# Minibinder design against a DUF1048 domain protein

The target is a DUF1048 domain-containing protein from Micrococcales.

Target sequence: MIMWIEKVVGGLGDKKKYREYKQRVRRLPDGYRQTARALERYLMNLGPTGNGKNLIIMLNDLADLLEQSAAAGTPLREVVGTDPADFAEEFMQNHAGGSWIRSERERLGRAIDRAEAEQRP

Starting binder sequence: SRVERLLRRGVRAVERGDAEEAMELAREPSRIFRENPALHARNPELVKLLVEVMLRIVRINRRQ

Here is the predicted structure of the unmutated complex.
């Protein structure tokens, strides 16, 4: 049972936190548990979240949302909306510092612009 | 109550577009309800407010 998460999460403390998160998910009511697992899978396949600590924080925020939604009786469709992929992407952007992707895109652009300028005679 | 004050501050943070602050303000209420499940039944309005804040955080930049 070696998961890619263990390769991203470096410290023993982070691995313990991830296992604790998994136990929170296991204790969710069936529909909410299935939703958590599907969202986690999708989020993991979207790409980097910066570092393992941001990932664990994001996953705990997800568990918080689903636990409290279940307690409040909030229907799953109301939580994730009509486009669960869009929900997951918005969730990642606001919980794991997704804006860093935008910043790195800008940094890349500026680096190429500078490199081009240096080619001028 | 402390939970209510934190959640009301969370609403204001969402209104300012500050997802990070709003999430920080929601974490303690989430922990309290997680550790004290009986409080859900005693405070259904606060549980719903917590969920509202959390969903608004997710959707804070819906029209990007």
């Amino acid at each position: 049972m070696i998961m890619w998460i263990e390769k991203v999460v470096g410290g023993l403390g982070d691995k313990k936190k991830y296992r604790e998160y998994k136990q929170r998910v296991r204790r969710l009511p069936d529909g909410y548990r299935q939703t958590a697992r599907a969202l986690e899978r999708y989020l993991m396949n979207l790409g980097p979240t910066g570092n393992g600590k941001n990932l664990i924080i994001m996953l705990n925020d997800l568990a918080d949302l689903l636990e409290q939604s279940a307690a409040a009786g909030t229907p799953l469709r109301e939580v994730v909306g009509t486009d669960p992929a869009d929900f997951a992407e918005e969730f990642m952007q606001n919980h794991a510092g997704g804006s860093w992707i935008r910043s790195e895109r800008e940094r890349l652009g500026r680096a190429i612009d500078r490199a081009e300028a240096e080619q001028r005679p | 109550s402390r939970v209510e004050r934190l959640l009301r501050r969370g609403v204001r943070a969402v209104e300012r577009g500050d997802a990070e602050e709003a999430m920080e303000l929601a974490r303690e209420p989430s922990r309290i309800f997680r550790e004290n499940p009986a409080l859900h039944a005693r405070n259904p309005e606060l549980v719903k407010l917590l969920v509202e804040v959390m969903l608004r955080i997710v959707r804070i930049n819906r029209r990007q």

Nothing here is measured in the lab: the structures are predicted, and each effect is judged from the computed interface.

## Binder helix 4

Trial 1 mutates binder Val47 to Trp. The valine rests against Ala71 and Ala72 of the target. The mutation is expected to reduce affinity sharply relative to the parent, the best design so far, and is dropped. No reliable complex is predicted. Two alanines on a helix let a partner come very close, which probably leaves too little room for an indole ring.

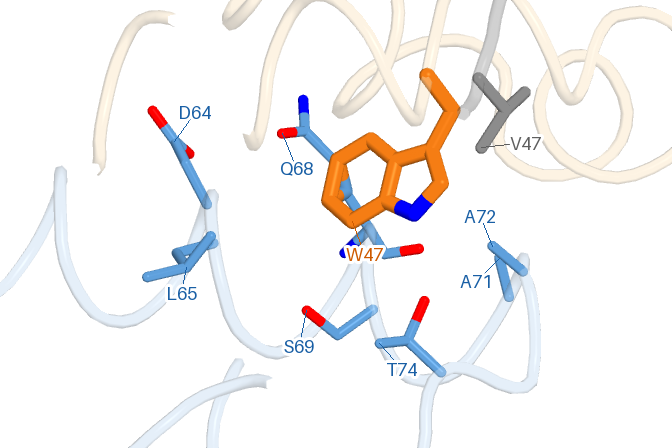
Val47 to Trp near target Gln68, Ala71 and Ala72, with the old side chain gray, the new one orange and target residues blue. Here and below, any dashes link polar atoms that lie close in one sampled model; the description keeps to bonds found in a majority of the models.

Trial 2 changes binder Val58 to Tyr. Val58 nestles against target Phe87, Glu90 and Phe91, and its backbone hydrogen bonds to target Asn94. A large reduction in affinity is expected, so valine stays. The variant has no dependable binding pose, perhaps because a site fitted to a compact hydrophobic group cannot take a long ring with a polar tip.

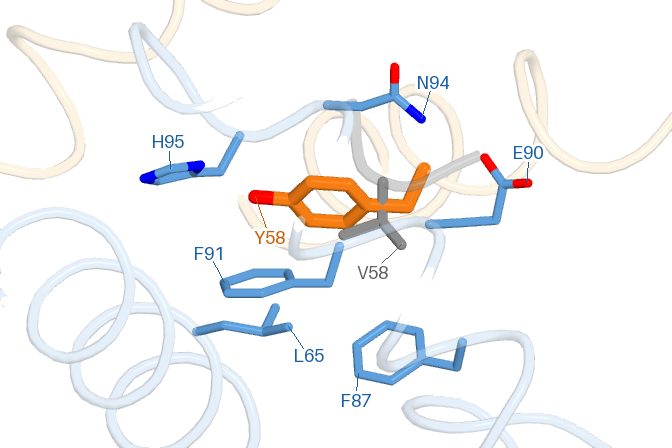
Val58 to Tyr, with target Phe87, Glu90, Phe91 and Asn94.

## Helix 2 and the C-terminal tail

Trial 3 combines two binder mutations, Arg27 to Asn and Arg34 to Trp. Arg27 forms a salt bridge with target Asp61. Arg34 forms one with target Asp64, but also lies near the like charge of target Arg24. The pair is expected to reduce affinity greatly and is discarded. The binder can no longer be placed with confidence. Removing both salt bridges to the target's acidic helix is a plausible cause, though the two mutations cannot be judged separately.

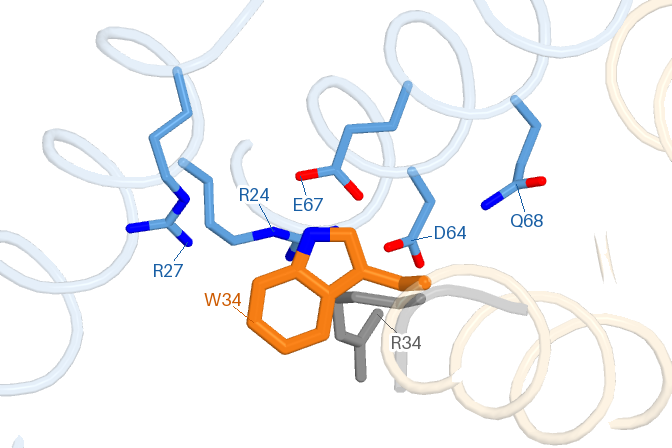
Arg34 to Trp, laid onto the parent's pose, with target Arg24, Arg27, Asp64 and Glu67.

Trial 4 takes binder Gln64 to Met. This terminal residue has no lasting contact with the target. Affinity is expected to stay about the same, and the parent is retained. Methionine finds no steady partner either. Binder Arg62 loses its salt bridge to target Glu90, which suggests that this link in the tail contributes little.

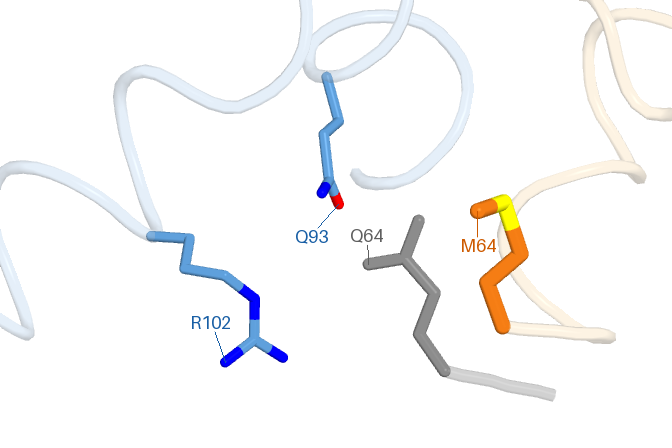
Gln64 to Met, with target Gln93 and Arg102.

Trial 5 mutates binder Arg34 to Tyr, at the position that pairs with target Asp64 while sitting close to target Arg24. This is expected to enhance affinity, and the variant becomes the parent. Tyr34 only grazes target Arg27. Binder His40 shifts its packing from target Ala71 to Gln68, and binder Arg59 loses its hydrogen bonds to the backbone of target Glu78 and Val79. With so little new contact, the likely benefit is removing a positive charge from beside the target's arginines, even at the price of a salt bridge.

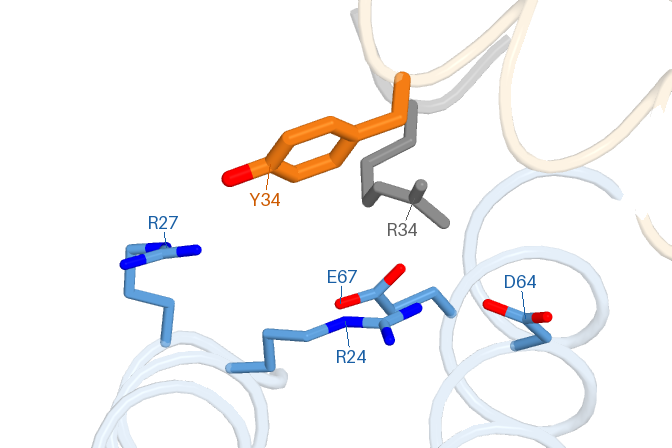
Arg34 to Tyr among target Arg24, Arg27, Asp64 and Glu67.

## Helix 3

Trial 6 changes binder His40 to Gln. The histidine lies against target Gln68 and hydrogen bonds to it. Enhanced affinity is expected, so Gln40 joins Tyr34 in the parent. Glutamine keeps the hydrogen bond and touches target Ala71. Nearby, binder Phe33 now packs against target Gln68, while Tyr34 hydrogen bonds to target Arg27 and meets Glu67. A flexible amide in place of a rigid ring may let helix 2 settle more closely onto the target.

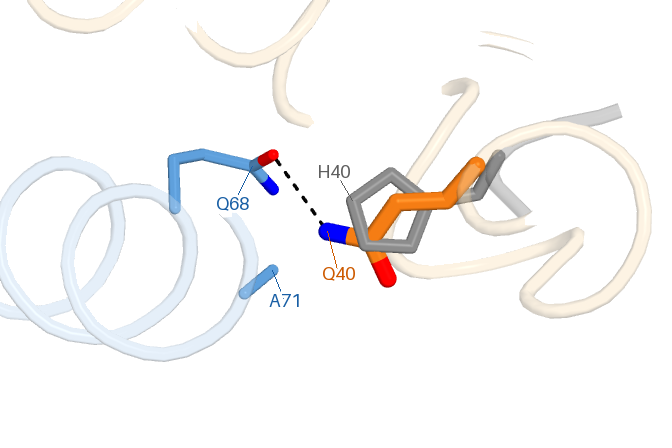
His40 to Gln beside target Gln68 and Ala71.

Trial 7 replaces the neighboring binder residue, mutating Leu39 to Tyr. The leucine makes no regular contact with the target. The mutation is expected to reduce affinity and is not kept. Tyrosine also stays clear of the target, but Gln40 loses its contact with target Ala71. The effect seems indirect, possibly a small shift in how helix 3 sits.

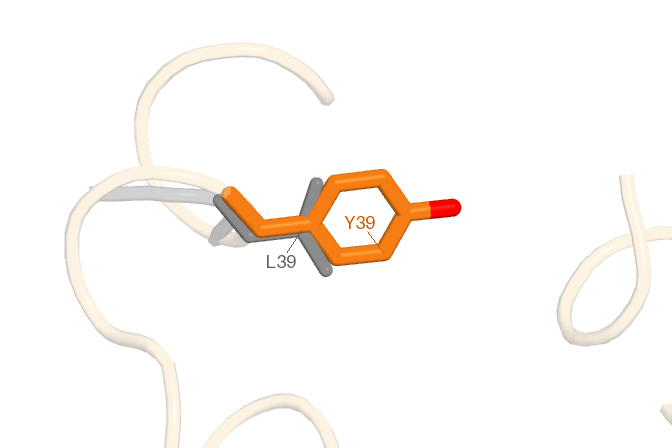
Leu39 to Tyr, with no target residue close enough to be drawn.

## Helix 4 and the flanking polar contacts

Trial 8 mutates binder Val58 to Met, in the site formed by target Phe87, Glu90 and Phe91. Affinity is expected to be much reduced, and the parent stands. No convincing bound arrangement emerges. Methionine is hydrophobic and flexible, yet fares as poorly as tyrosine, so the limit here is probably side-chain size or shape.

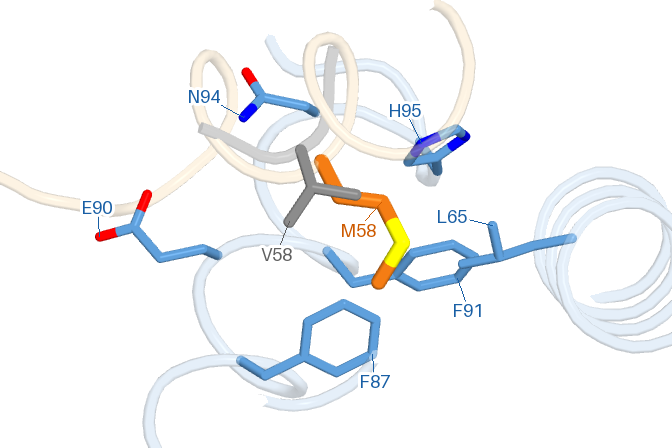
Val58 to Met, laid onto the parent's pose, with target Phe87, Glu90 and Phe91.

Trial 9 pairs Tyr34 to Ala with Asn61 to Leu in the binder. Tyr34 lies against target Arg24 and Glu67 and hydrogen bonds to target Arg27. Asn61, just past helix 4, hydrogen bonds to target Asn94. Together they are expected to reduce affinity severely, and neither is carried forward. The prediction yields no trustworthy complex. Neither new side chain can hydrogen bond, so polar contacts at both ends of the interface are presumably lost, but either mutation could be responsible.

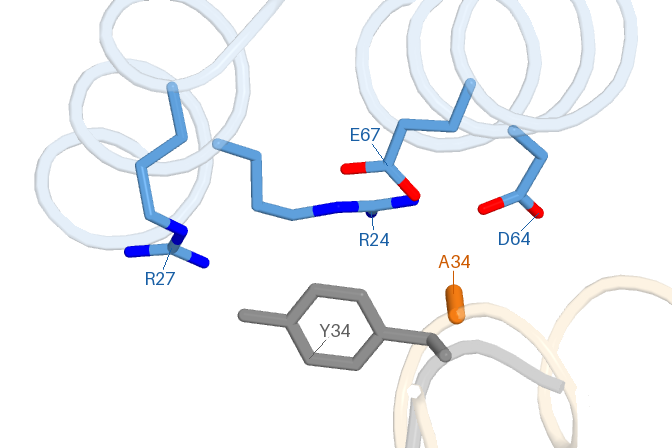
Tyr34 to Ala, with target Arg24, Arg27 and Glu67.

Trial 10 changes binder Val51 to Ile. The valine sits against target Gln68 and Thr74. The expected result is a steep reduction in affinity, so Val51 remains. The variant's position on the target is uncertain. Isoleucine adds just one carbon, which suggests that the helices already meet here with no space to spare.

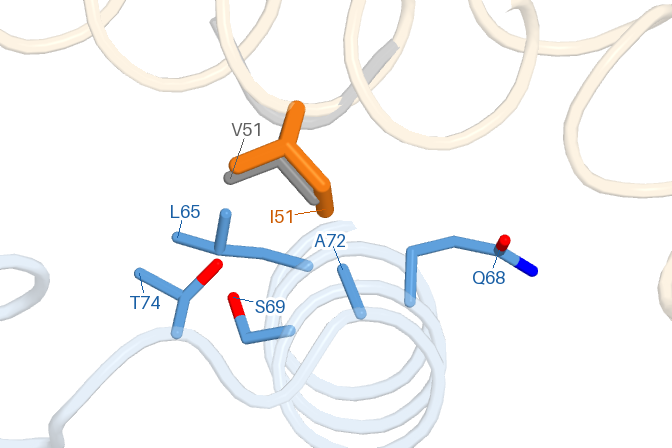
Val51 to Ile, with target Leu65, Gln68 and Thr74.

Trial 11 mutates binder Gln40 to Met. The glutamine hydrogen bonds to target Gln68 and touches Ala71. This is expected to reduce affinity strongly and is set aside. A well-defined complex is no longer predicted. Methionine has a similar reach but lacks the hydrogen-bonding groups of glutamine and histidine, so the polar link to target Gln68 probably matters.

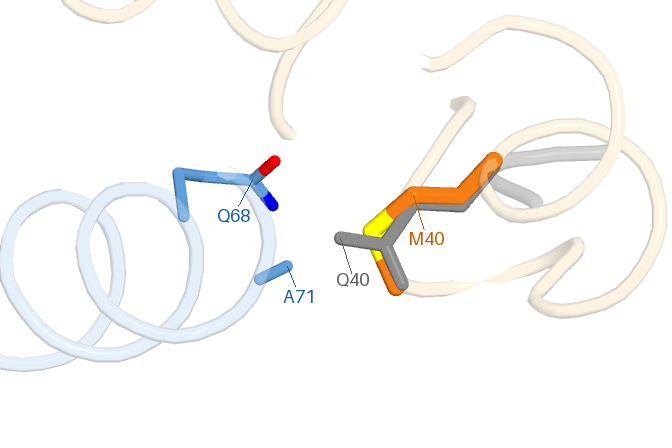
Gln40 to Met beside target Gln68 and Ala71.

Trial 12 takes binder Val51 to Leu, again at the contact with target Gln68 and Thr74. Greatly reduced affinity is expected, and the parent keeps its valine. This variant also lacks a credible pose. Leucine and isoleucine are the same size but branch differently, so their shared outcome points to extra volume as the likely problem.

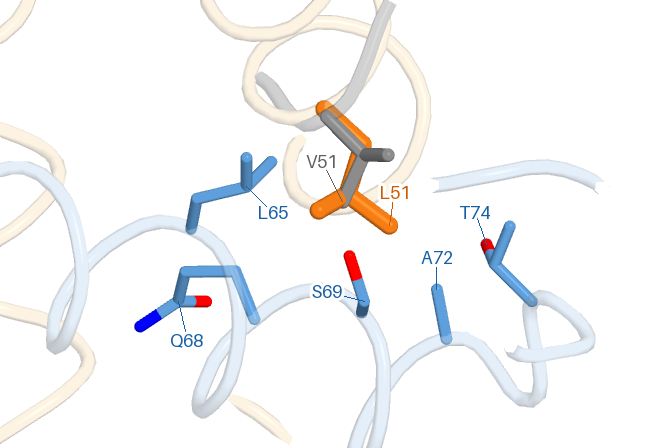
Val51 to Leu, laid onto the parent's pose, with target Leu65, Gln68 and Thr74.

## Around target Asp61, Asp64 and Gln68

Trial 13 changes binder Phe33 to Gln. The phenyl ring leans on target Gln68. The mutation is expected to reduce affinity by a wide margin and is not adopted. Gln33 makes only glancing contact with that residue. A flat ring probably gives the target glutamine a broad surface to rest on, which a thin, mobile side chain does not.

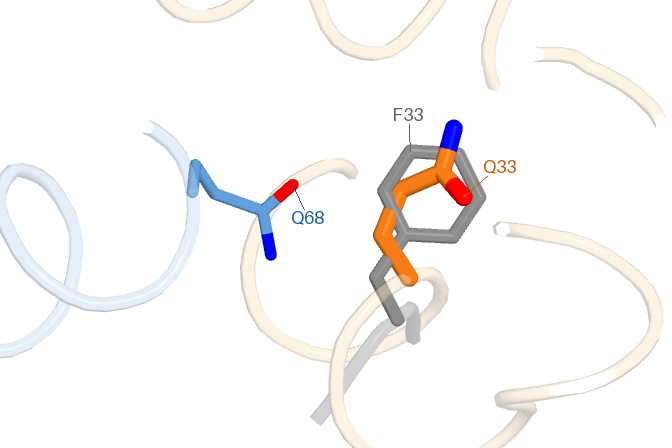
Phe33 to Gln next to target Gln68.

Trial 14 makes two conservative binder mutations, Arg27 to Lys and Met54 to Leu. Arg27 holds the salt bridge to target Asp61, and Met54 spreads over target Asp64, Leu65 and Gln68. A major reduction in affinity is expected, so both are discarded. The binder finds no assured placement, although charge and hydrophobic character are preserved. Lysine's shorter reach, leucine's branched shape or both may be the cause.

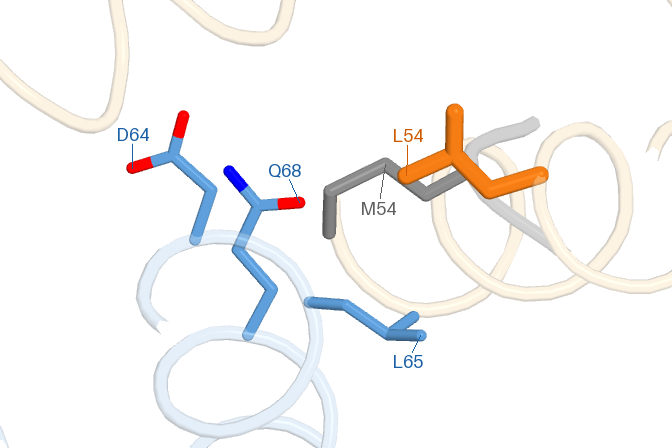
Met54 to Leu, with target Asp64, Leu65 and Gln68.

Trial 15 combines Met54 to Gln with Val58 to Ile in the binder. Met54 covers target Asp64, Leu65 and Gln68, while Val58 meets target Phe87, Glu90 and Phe91. The combination is expected to reduce affinity heavily, leaving the parent in place. No reliable docking is predicted. Glutamine would put a polar amide against target Leu65, and isoleucine would enlarge a position that seems tight, but their effects cannot be separated.

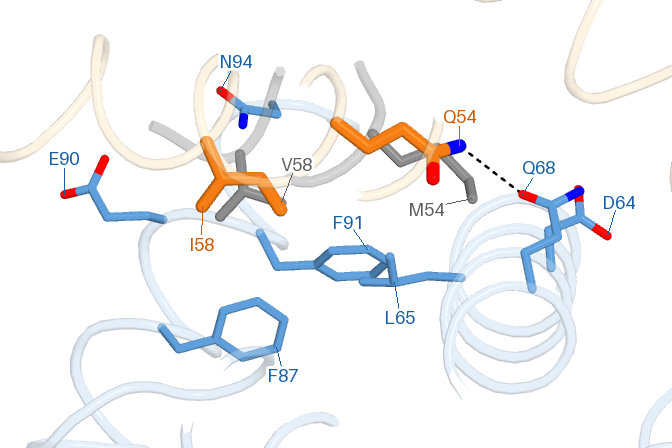
Met54 to Gln and Val58 to Ile, with target Asp64, Leu65, Gln68, Phe87 and Phe91.

## Along helix 2

Trial 16 introduces Met23 to Leu and Pro29 to Ala in the binder. Met23 touches target His95, whereas Pro29 has no consistent target contact. The pair is expected to enhance affinity, and both mutations enter the parent. Leu23 keeps the His95 contact, Ala29 stays off the target, and binder Met54 loses its contact with target Gln68. These contacts do not explain the gain. Proline lacks the backbone NH that a helix uses for hydrogen bonding, so alanine may steady helix 2, though this trial alone cannot credit either mutation.

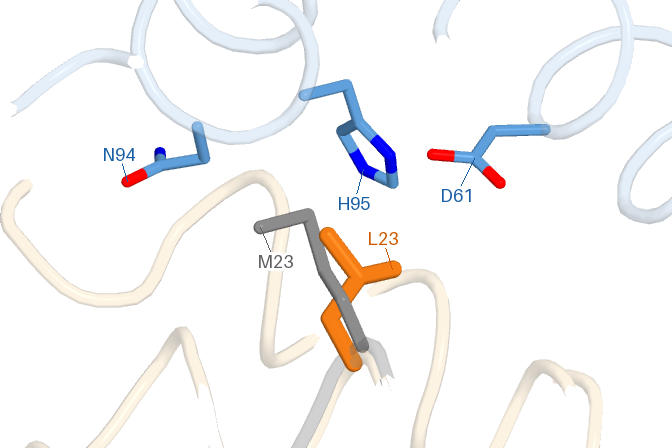
Met23 to Leu near target Asp61, Asn94 and His95.

Trial 17 mutates binder Arg27 to Tyr, at the salt bridge with target Asp61. Affinity is expected to be sharply reduced, and arginine stays. Tyr27 hydrogen bonds to the backbone of target Asp61 and packs against Asp61, Asp64 and His95, and binder Ile57 also reaches His95. However, the salt bridge is gone, as are the links from binder Ser30, Phe33 and Tyr34 to target Asp64, Gln68 and Arg27, respectively. The ring apparently gains local contacts while unseating the rest of helix 2.

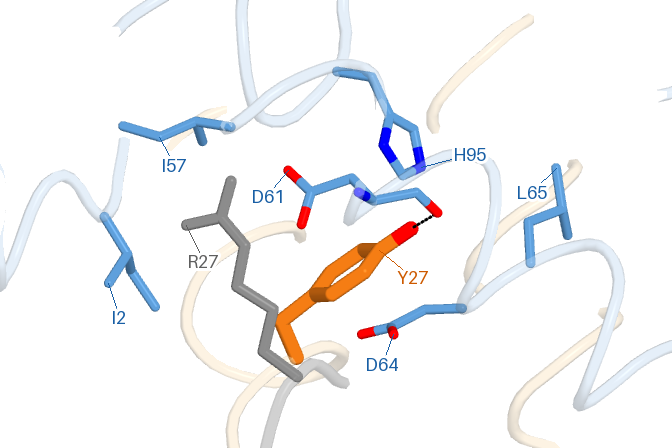
Arg27 to Tyr among target Asp61, Asp64 and His95.

Trial 18 changes binder Phe33 to His, where the ring rests on target Gln68. Essentially no change in affinity is expected, so the parent keeps Phe33. Histidine preserves the packing and adds a hydrogen bond to target Gln68, while binder Arg62 gains contact with target Glu90. Since histidine is tolerated and glutamine is not, a flat ring appears to count for more here than hydrogen bonding.

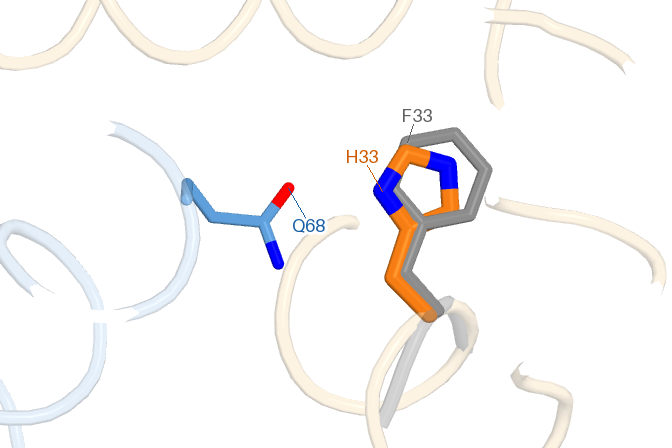
Phe33 to His next to target Gln68.

Trial 19 reverts binder Leu23 to Met, with Ala29 still in place. The leucine touches target His95. The reversion is expected to leave affinity much as it is, and Leu23 is retained. Methionine contacts both target Asn94 and His95. Because the two side chains perform alike, the gain in trial 16 most likely comes from Pro29 to Ala.

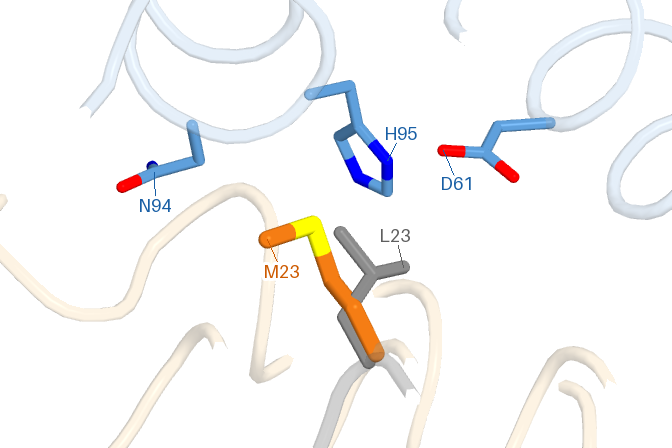
Leu23 to Met near target Asp61, Asn94 and His95.

## The resulting interface

The best design is the one from trial 16, carrying Met23 to Leu, Pro29 to Ala, Arg34 to Tyr and His40 to Gln. Its interface is predicted with confidence, and its expected affinity is far higher than that of the starting binder.

Final binder sequence: SRVERLLRRGVRAVERGDAEEALELAREASRIFYENPALQARNPELVKLLVEVMLRIVRINRRQ

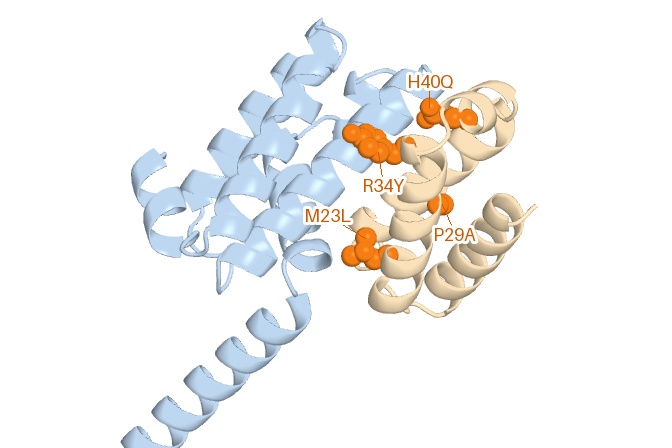
The whole final complex, with the target pale blue, the binder pale orange and side chains that differ from the start as orange spheres.

## What the target wants from a binder

The predictions favor a close-fitting hydrophobic face on binder helix 4. Val47 meets target Ala71 and Ala72, Val51 meets Gln68 and Thr74, and Val58 meets Phe87, Glu90 and Phe91. Every larger side chain tried at these valines is disfavored, and at position 51 one extra carbon is enough. Binder Leu50, Met54 and Leu55 fill out this face against target Asp64, Leu65, Gln68 and Val79, though none is mutated alone. Backbone hydrogen bonds from binder Ile57 and Val58 to target Asn94 hold the end of the helix.

Around this core, target Gln68 is best served by a hydrogen-bonding side chain at binder position 40, preferably glutamine, and a flat ring at position 33, either phenylalanine or histidine. The predictions favor arginine at binder position 27, paired with target Asp61, and neutral tyrosine over arginine at position 34, beside the target's own arginines. Leucine and methionine suit binder position 23 about equally against target His95, and alanine appears preferable to proline within helix 2.

The predictions argue against crowding the core, removing the polar link to target Gln68, or trading the Asp61 salt bridge for extra packing. Positions away from the target also need care, since tyrosine at binder position 39 is expected to reduce affinity without touching the target at all.